# Reading an antibody interface with Cas2e

The starting design is an antibody Fv that sits on a largely helical face of Cas2e, a bacterial type I-E CRISPR-associated endoribonuclease. Every structure and binding outcome here is computed, and none is measured.

Target sequence: MALVVVVTRDVADRFRGYLASVMLEVSTGVYVAPRMNKGVRERTWSVLAEWHRCEPRGSVAMVWRERTRSGVSGSRSWGRR

Starting design: VH: EVQLVESGGGLVKPGGSLKLSCTASGFTFRLYQMSWVRQTPEKRLEWVAFINGLGSLKYYPDTVKGRFTISRDNAENTLYLQMSSLKSEDTAIYYCARDEHLTFGYWGLGTTLTVSS VL: DIQMTQSPSSLSASLGGRVTITCKASQDVGEYLAWYQHKPGKGPRLLIHYANKLLPGIPSRFSGSGSGRDYSFSISNLEPEDVATYYCLQVDYKYSFGAGTKLELK

Predicted complex (target, then binder):
Amino acid sequence: MALVVVVTRDVADRFRGYLASVMLEVSTGVYVAPRMNKGVRERTWSVLAEWHRCEPRGSVAMVWRERTRSGVSGSRSWGRR
Amino acid sequence: EVQLVESGGGLVKPGGSLKLSCTASGFTFRLYQMSWVRQTPEKRLEWVAFINGLGSLKYYPDTVKGRFTISRDNAENTLYLQMSSLKSEDTAIYYCARDEHLTFGYWGLGTTLTVSS
Amino acid sequence: DIQMTQSPSSLSASLGGRVTITCKASQDVGEYLAWYQHKPGKGPRLLIHYANKLLPGIPSRFSGSGSGRDYSFSISNLEPEDVATYYCLQVDYKYSFGAGTKLELK
Repeated sequence: MALVVVVTRDVADRFRGYLASVMLEVSTGVYVAPRMNKGVRERTWSVLAEWHRCEPRGSVAMVWRERTRSGVSGSRSWGRR
Repeated sequence: EVQLVESGGGLVKPGGSLKLSCTASGFTFRLYQMSWVRQTPEKRLEWVAFINGLGSLKYYPDTVKGRFTISRDNAENTLYLQMSSLKSEDTAIYYCARDEHLTFGYWGLGTTLTVSS
Repeated sequence: DIQMTQSPSSLSASLGGRVTITCKASQDVGEYLAWYQHKPGKGPRLLIHYANKLLPGIPSRFSGSGSGRDYSFSISNLEPEDVATYYCLQVDYKYSFGAGTKLELK
């Protein structure tokens, strides 16, 4: 389980619909899940990345804390800032 | 309206092979992850295959891994399940399911596979 | 793999009554748990996802709760249409269903 944050900009409504179903929207385009398991995190990213590939618009960034001895954080992103 | 229609079920002898199909309509098929889920004669539900939208990522439970292959044709809006080395415990109703919010929001009515001597 | 222990395996209850079904996960699943209704001759119907969020169009007499490893599903004001088998589902890399609960009316 890890804290996961997703930040979106200028994405289609389906991105927001999906993210709102598995995360809490704490501000416009900003989503937080305090305790997302790795499987849910990876599947969420897979959906967002495939949608972007089909309609390359806006940007998405996902950051999370990996459950490791070092506490190393992970990240994934696409789109221009 | 979202529709998922399974086909290709039938009676097969142990060790045999069969390919199931699922045609999708009412949504943009390539944008959705898909799964096959089966219901056994004992009324248990078992997930048996997952595929992402582009077909680049596939998962299986250990019970079918190496014997079942999920695939999709996004141009034809069709999901497939190729089954080989079939066993009597594979007897079930097989459902095509659309992944929506990391759950199966839409299901077909299923197609029946019977594996018997 | 995550195992889901669903209880009870069957229930019999009166119209207008209330029933509760439980699922216990073999490990913490972070509320990524759904509840399905399955009637013979039909595909399963998603009722609740993320432990307690009802799908659009699902009556509020259906409810879900729980966290960590322990989850509950309840139906109040039971109606004849509620006769079905109910399943929990957990998601990680793979999917794990509970064994199901068959609900019948007295």

Numbering runs sequentially along each chain and follows no antibody scheme. At the center of the site, target R43 forms a salt bridge with heavy-chain D99, rests against heavy-chain F50 and L102, and hydrogen-bonds to light-chain Y95 and the CDR-L3 backbone. To one side, CDR-H1 and CDR-H2 cover target V47, E50, W51 and C54. Elsewhere, heavy-chain H101 meets target Y18 and S21, while light-chain D28 and E31 pair with target R35.

This design is our current lead until a mutant improves on it.

## Mutant 1

In what direction, if any, would heavy-chain F50T and L102F move binding?

Prediction: Sharply downward.

In the current lead, F50 lies against target R43, and L102 nestles among target Y18, V22, V40 and R43. The mutant cannot be placed reliably, so its contacts are unknown. Threonine may strip cover from the arginine, or phenylalanine may crowd the leucine's pocket.

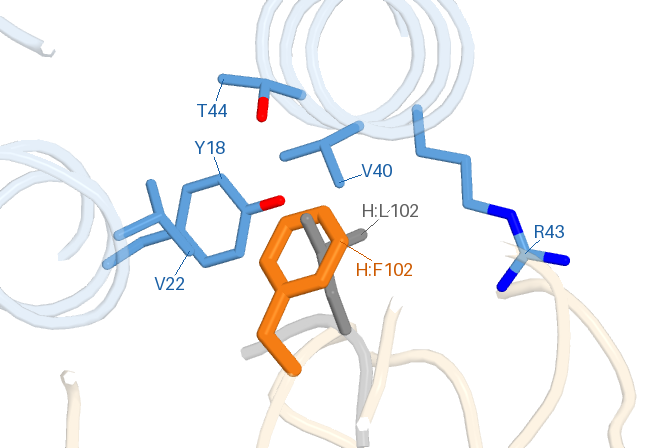
Heavy-chain L102F is shown with the old side chain gray, the new one orange, and target Y18, V22, V40, R43 and T44 blue. In every panel, a dashed line is a polar contact in that particular model; the text counts only contacts that most of the models share.

## Mutant 2

Do light-chain Y32T and Y93H bring a gain in affinity?

Prediction: No, they greatly reduce it.

Y32 hydrogen-bonds to the backbone of target V22 and covers target M36 and V40. Y93 touches target G39 and bonds through its backbone to target R43. Neither replacement holds a lasting contact, and the heavy-chain D99 salt bridge disappears too, suggesting a disturbance that reaches across both chains.

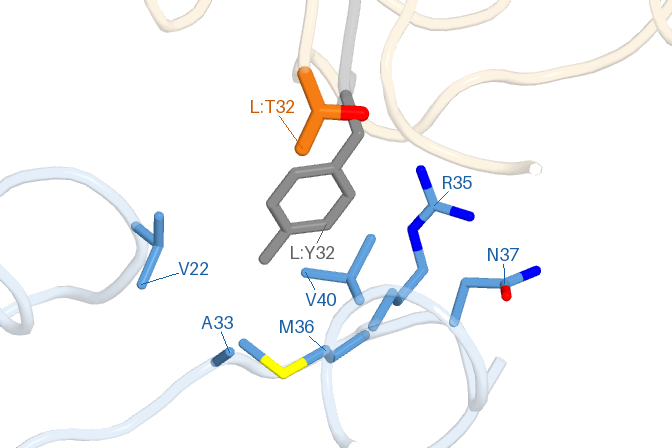
Light-chain Y32T is shown with target V22, R35, M36 and V40.

## Mutant 3

Would a mutant with light-chain Y32T and Y50F bind more weakly than the current lead, or more strongly?

Prediction: More weakly, most likely.

Light-chain F50 settles against target V22, M23, L24 and A33, where the tyrosine has no stable contact. But T32 only grazes target R35, and heavy-chain L102 loses target V40 and R43. The new hydrophobic patch apparently cannot make up for these losses and the missing Y32 ring.

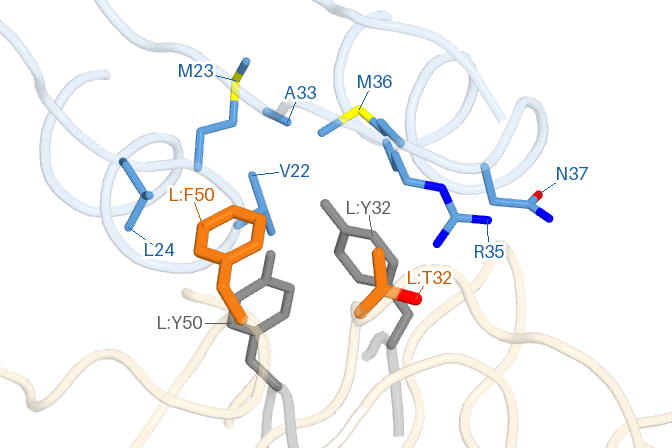
Light-chain Y32T and Y50F are shown with target V22, M23, L24, A33 and R35.

## Mutant 4

Which way, if any, would heavy-chain D99T and light-chain K94R move binding?

Prediction: Neither way; it stays about where it is.

T99 gives up the salt bridge to target R43, which light-chain position 94 merely brushes as lysine or arginine. New hydrogen bonds, including one from heavy-chain Y59 to target E42, may compensate. The salt bridge looks dispensable, but neither mutation is kept.

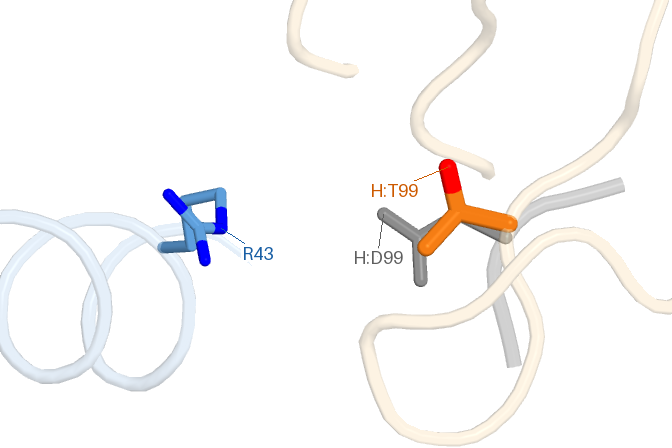
Heavy-chain D99T is shown with target R43.

## Mutant 5

Are heavy-chain L54G and light-chain Y93D a gain-of-affinity pair?

Prediction: Yes, affinity improves.

L54 leans on target E50 and R53, and Y93 on target G39. Their smaller replacements only skim the surface, and CDR-H2 loses its hydrogen bonds to target E50. New bonds link heavy-chain Y59 to target E42, light-chain K53 to the target A20 backbone, and the light-chain V91 backbone to target R43. Less bulk may let the Fv settle differently. This mutant becomes the current lead.

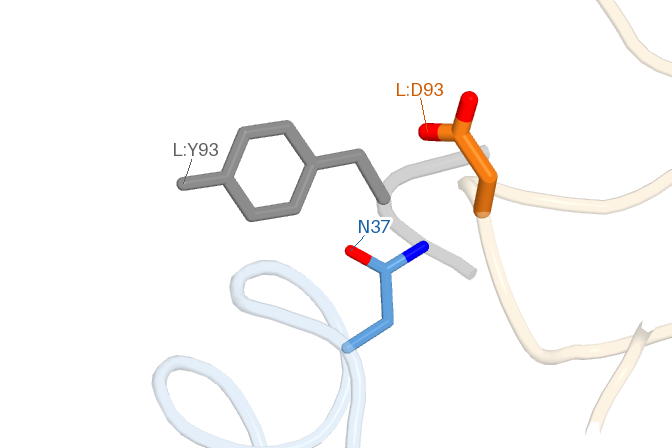
Light-chain Y93D is shown with target N37, with the previous binder overlaid on the new pose.

## Mutant 6

Would heavy-chain Y59L with light-chain Y32F make binding weaker or stronger?

Prediction: Weaker, most likely.

L59 still touches target R43, and F32 still covers target M36 and V40. Both lack the tyrosine hydroxyl, however, and the hydrogen bonds to target E42 and the target V22 backbone vanish. Packing alone seems insufficient at one or both positions.

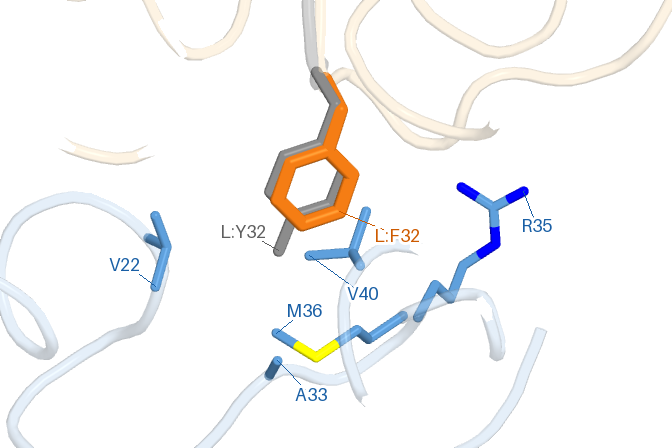
Light-chain Y32F is shown with target V22, M36 and V40.

## Mutant 7

In what direction, if any, would heavy-chain G53L and light-chain Y95V shift binding?

Prediction: Downward.

L53 reaches target V47, E50 and W51, where glycine offers almost nothing, but heavy-chain R30 and L31 lose target C54. Meanwhile, V95 surrenders the tyrosine's hydrogen bond and packing with target R43. Displacement of CDR-H1 or poorer cover for the arginine could each account for the decline.

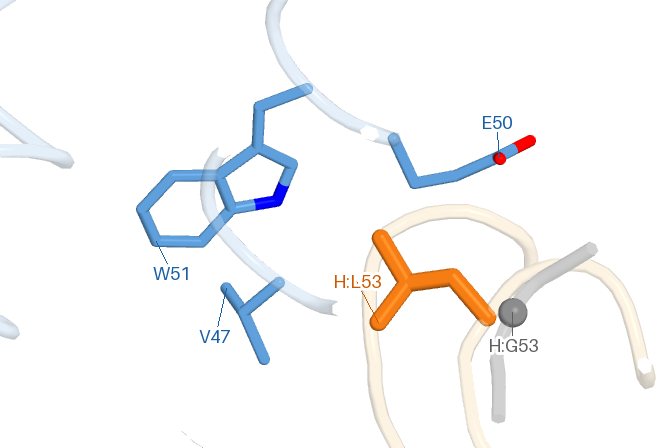
Heavy-chain G53L is shown with target V47, E50 and W51.

## Mutant 8

Do heavy-chain L57R and light-chain Y95N raise affinity?

Prediction: No, affinity falls steeply.

L57 lightly touches target E42 and S46, and Y95 holds target R43. Neither replacement engages the target consistently, even though arginine could in principle pair with glutamate. Heavy-chain F50 loses target R43 while heavy-chain H101 moves onto target R43 and V47, suggesting that the whole Fv slips.

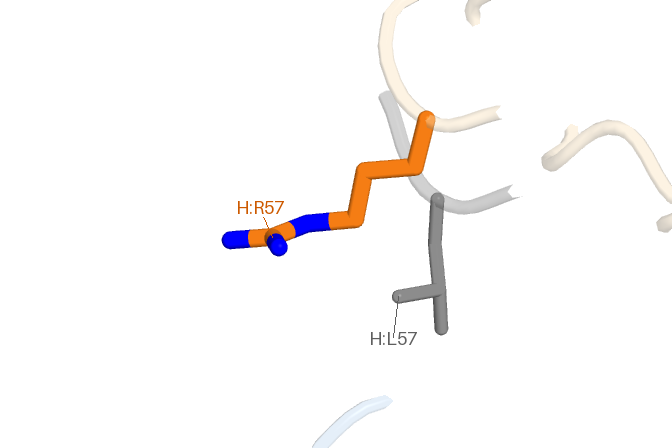
Heavy-chain L57R is shown with the previous binder overlaid on the new pose and no target residue near enough to draw.

## Mutant 9

Would a mutant with heavy-chain L57Q and light-chain V91Q bind more weakly or more strongly?

Prediction: More weakly, most likely.

Q57 gains a hydrogen bond to target S46, and Q91 keeps valine's backbone bond to target R43. Yet packing is lost between heavy-chain Y59 and target R43, and between heavy-chain L102 and target V40. The added polar contact, which must compete with water, may be a poor trade.

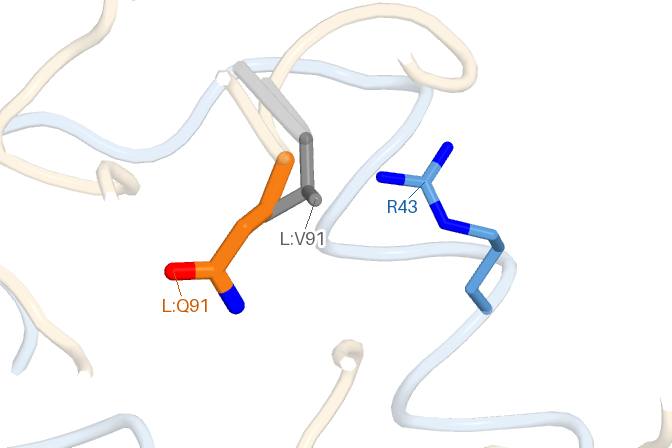
Light-chain V91Q is shown with target R43.

## Mutant 10

Which way, if any, would heavy-chain L102F and light-chain D92R move binding?

Prediction: Far downward.

In the current lead, L102 fills its pocket and D92 hydrogen-bonds to target N37 and, through its backbone, to target R43. No trustworthy arrangement emerges for the mutant. L102F is suspect because mutant 1 shares it, though a positive charge near target R43 could also hurt.

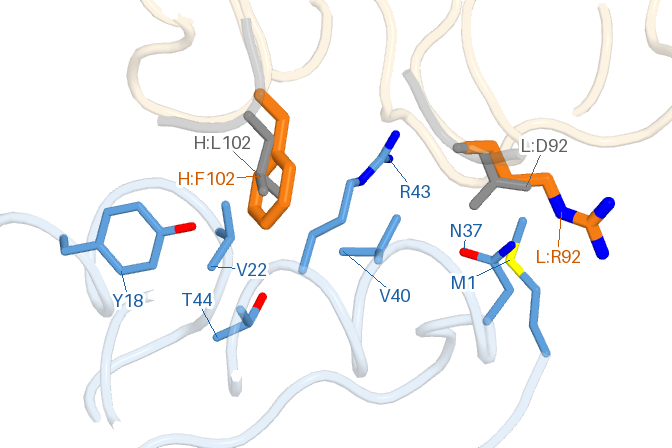
Heavy-chain L102F and light-chain D92R are shown with target Y18, V22, N37, V40 and R43.

## Mutant 11

Is heavy-chain H101L with light-chain D93W a gain-of-affinity combination?

Prediction: No, it reduces affinity.

L101 preserves histidine's packing against target Y18 and S21. W93 spreads over target K38, G39 and E42, well beyond the aspartate's reach, but the bonds that heavy-chain Y59 and light-chain V91 gain in mutant 5 disappear. Renewed bulk at position 93 may partly undo that fit.

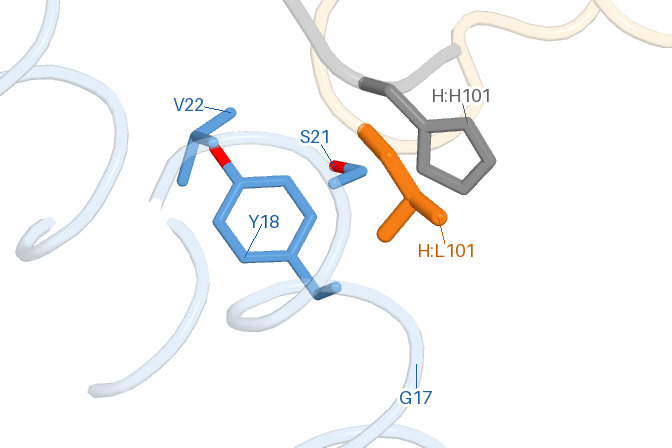
Heavy-chain H101L is shown with target G17, Y18, S21 and V22.

## Mutant 12

Would heavy-chain F50S and L102W leave binding weaker or stronger?

Prediction: Much weaker, most likely.

W102 keeps the leucine's partners and adds a hydrogen bond to target Y18. However, S50 loses target R43, heavy-chain Q33 leaves target V47, and heavy-chain Y59 releases target E42. The large indole may lever its neighbors away, or the missing F50 ring may be responsible.

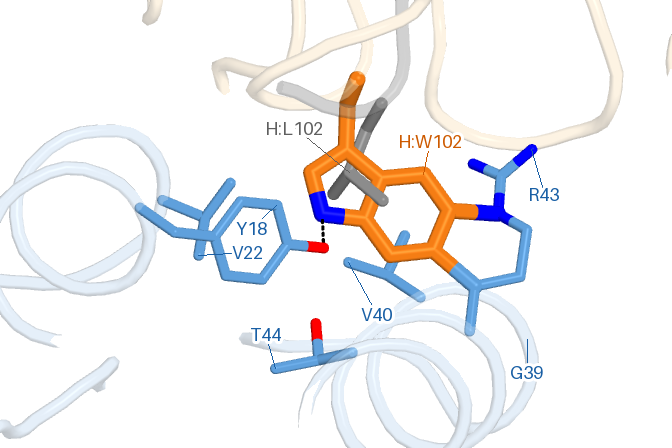
Heavy-chain L102W is shown with target Y18, V22, V40 and R43.

## Mutant 13

In what direction, if any, would heavy-chain H101Y and light-chain Y95M move binding?

Prediction: No direction; it stays roughly put.

Y101 lies against target Y18 and S21 as histidine does. M95 loses the hydrogen bond to target R43 and hardly reaches it, so Y95 appears replaceable in this pairing. The contacts do not explain why the loss is tolerated. The current lead stands.

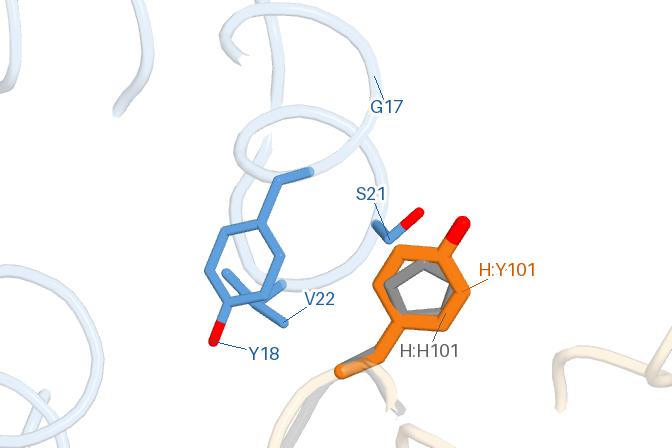
Heavy-chain H101Y is shown with target G17, Y18, S21 and V22.

## Mutant 14

Do heavy-chain N52D and light-chain D92S bring a gain in affinity?

Prediction: Yes, affinity improves.

D52 retains the hydrogen bond to target S46, perhaps strengthened by its charge. S92 drops the bond to target N37 but keeps its backbone bond to target R43. Heavy-chain L57 now rests on target E42 and R43, and heavy-chain Q33 bonds to that arginine's backbone. This closer fit may explain the gain, though neither mutation can be credited alone. Both enter the current lead.

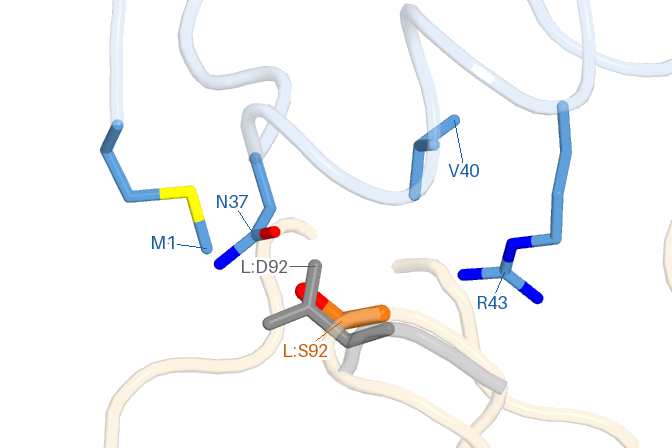
Light-chain D92S is shown with target M1, N37, V40 and R43.

## Mutant 15

Would a mutant with heavy-chain L57D and H101W bind more weakly than the current lead, or more strongly?

Prediction: More weakly, most likely.

W101 keeps histidine's contacts with target Y18 and S21. D57 loses the leucine's hold on target E42 and R43, and the heavy-chain Y59 hydrogen bond breaks. Repulsion between the aspartate and target E42 is a plausible cause.

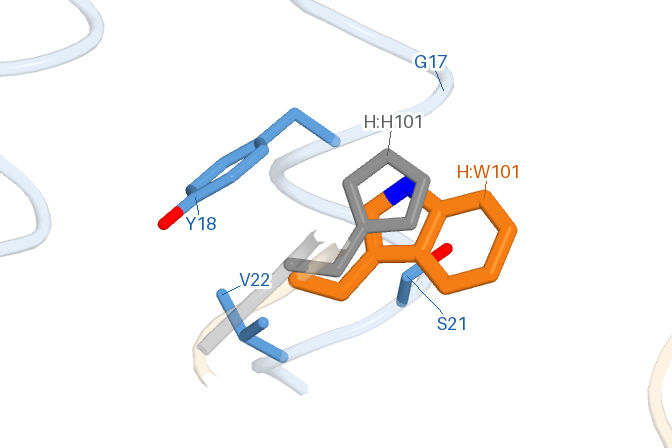
Heavy-chain H101W is shown with target G17, Y18, S21 and V22.

## What Cas2e wants from a binder

The best design is mutant 14, carrying heavy-chain N52D and L54G with light-chain D92S and Y93D. It is predicted to bind far better than the start, and its interface is modelled with confidence.

Final design: VH: EVQLVESGGGLVKPGGSLKLSCTASGFTFRLYQMSWVRQTPEKRLEWVAFIDGGGSLKYYPDTVKGRFTISRDNAENTLYLQMSSLKSEDTAIYYCARDEHLTFGYWGLGTTLTVSS VL: DIQMTQSPSSLSASLGGRVTITCKASQDVGEYLAWYQHKPGKGPRLLIHYANKLLPGIPSRFSGSGSGRDYSFSISNLEPEDVATYYCLQVSDKYSFGAGTKLELK

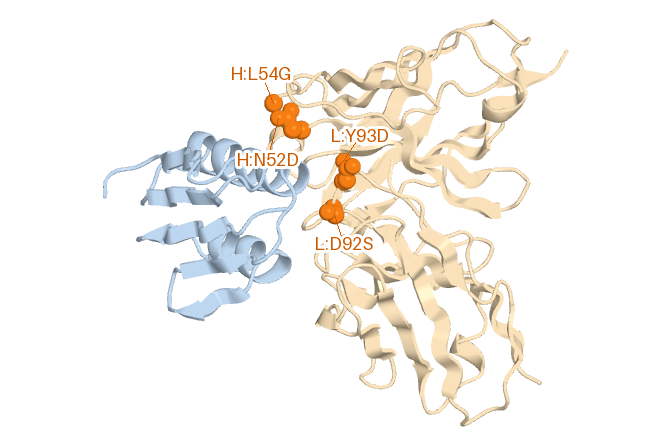
The final complex is shown with the target pale blue, the binder pale orange, and side chains that differ from the start as orange spheres.

The predictions favor surrounding target R43 with aromatic and aliphatic side chains, here heavy-chain F50, L57, Y59 and L102 and light-chain Y95, while the backbone at light-chain 91 and 92 supplies hydrogen bonds. A salt bridge to this arginine appears optional.

Around that center, they favor tyrosines at light-chain 32 and heavy-chain 59, bonding to the target V22 backbone and target E42, and a hydrogen-bond acceptor at heavy-chain 52 facing target S46. Histidine, or possibly tyrosine, suits heavy-chain 101, and small residues suit heavy-chain 54 and light-chain 92 and 93. The acidic light-chain partners of target R35 and the CDR-H1 contacts with target W51 and C54 persist but are untested.

Because the mutations come in pairs, each warning is an inference. The predictions disfavor aromatic bulk at heavy-chain 102, small polar residues at heavy-chain 50, polar or charged ones at heavy-chain 57, loss of light-chain Y32, arginine at light-chain 92, and valine or asparagine at light-chain 95. Above all, they favor a snug fit around target R43 over extra contacts at the rim.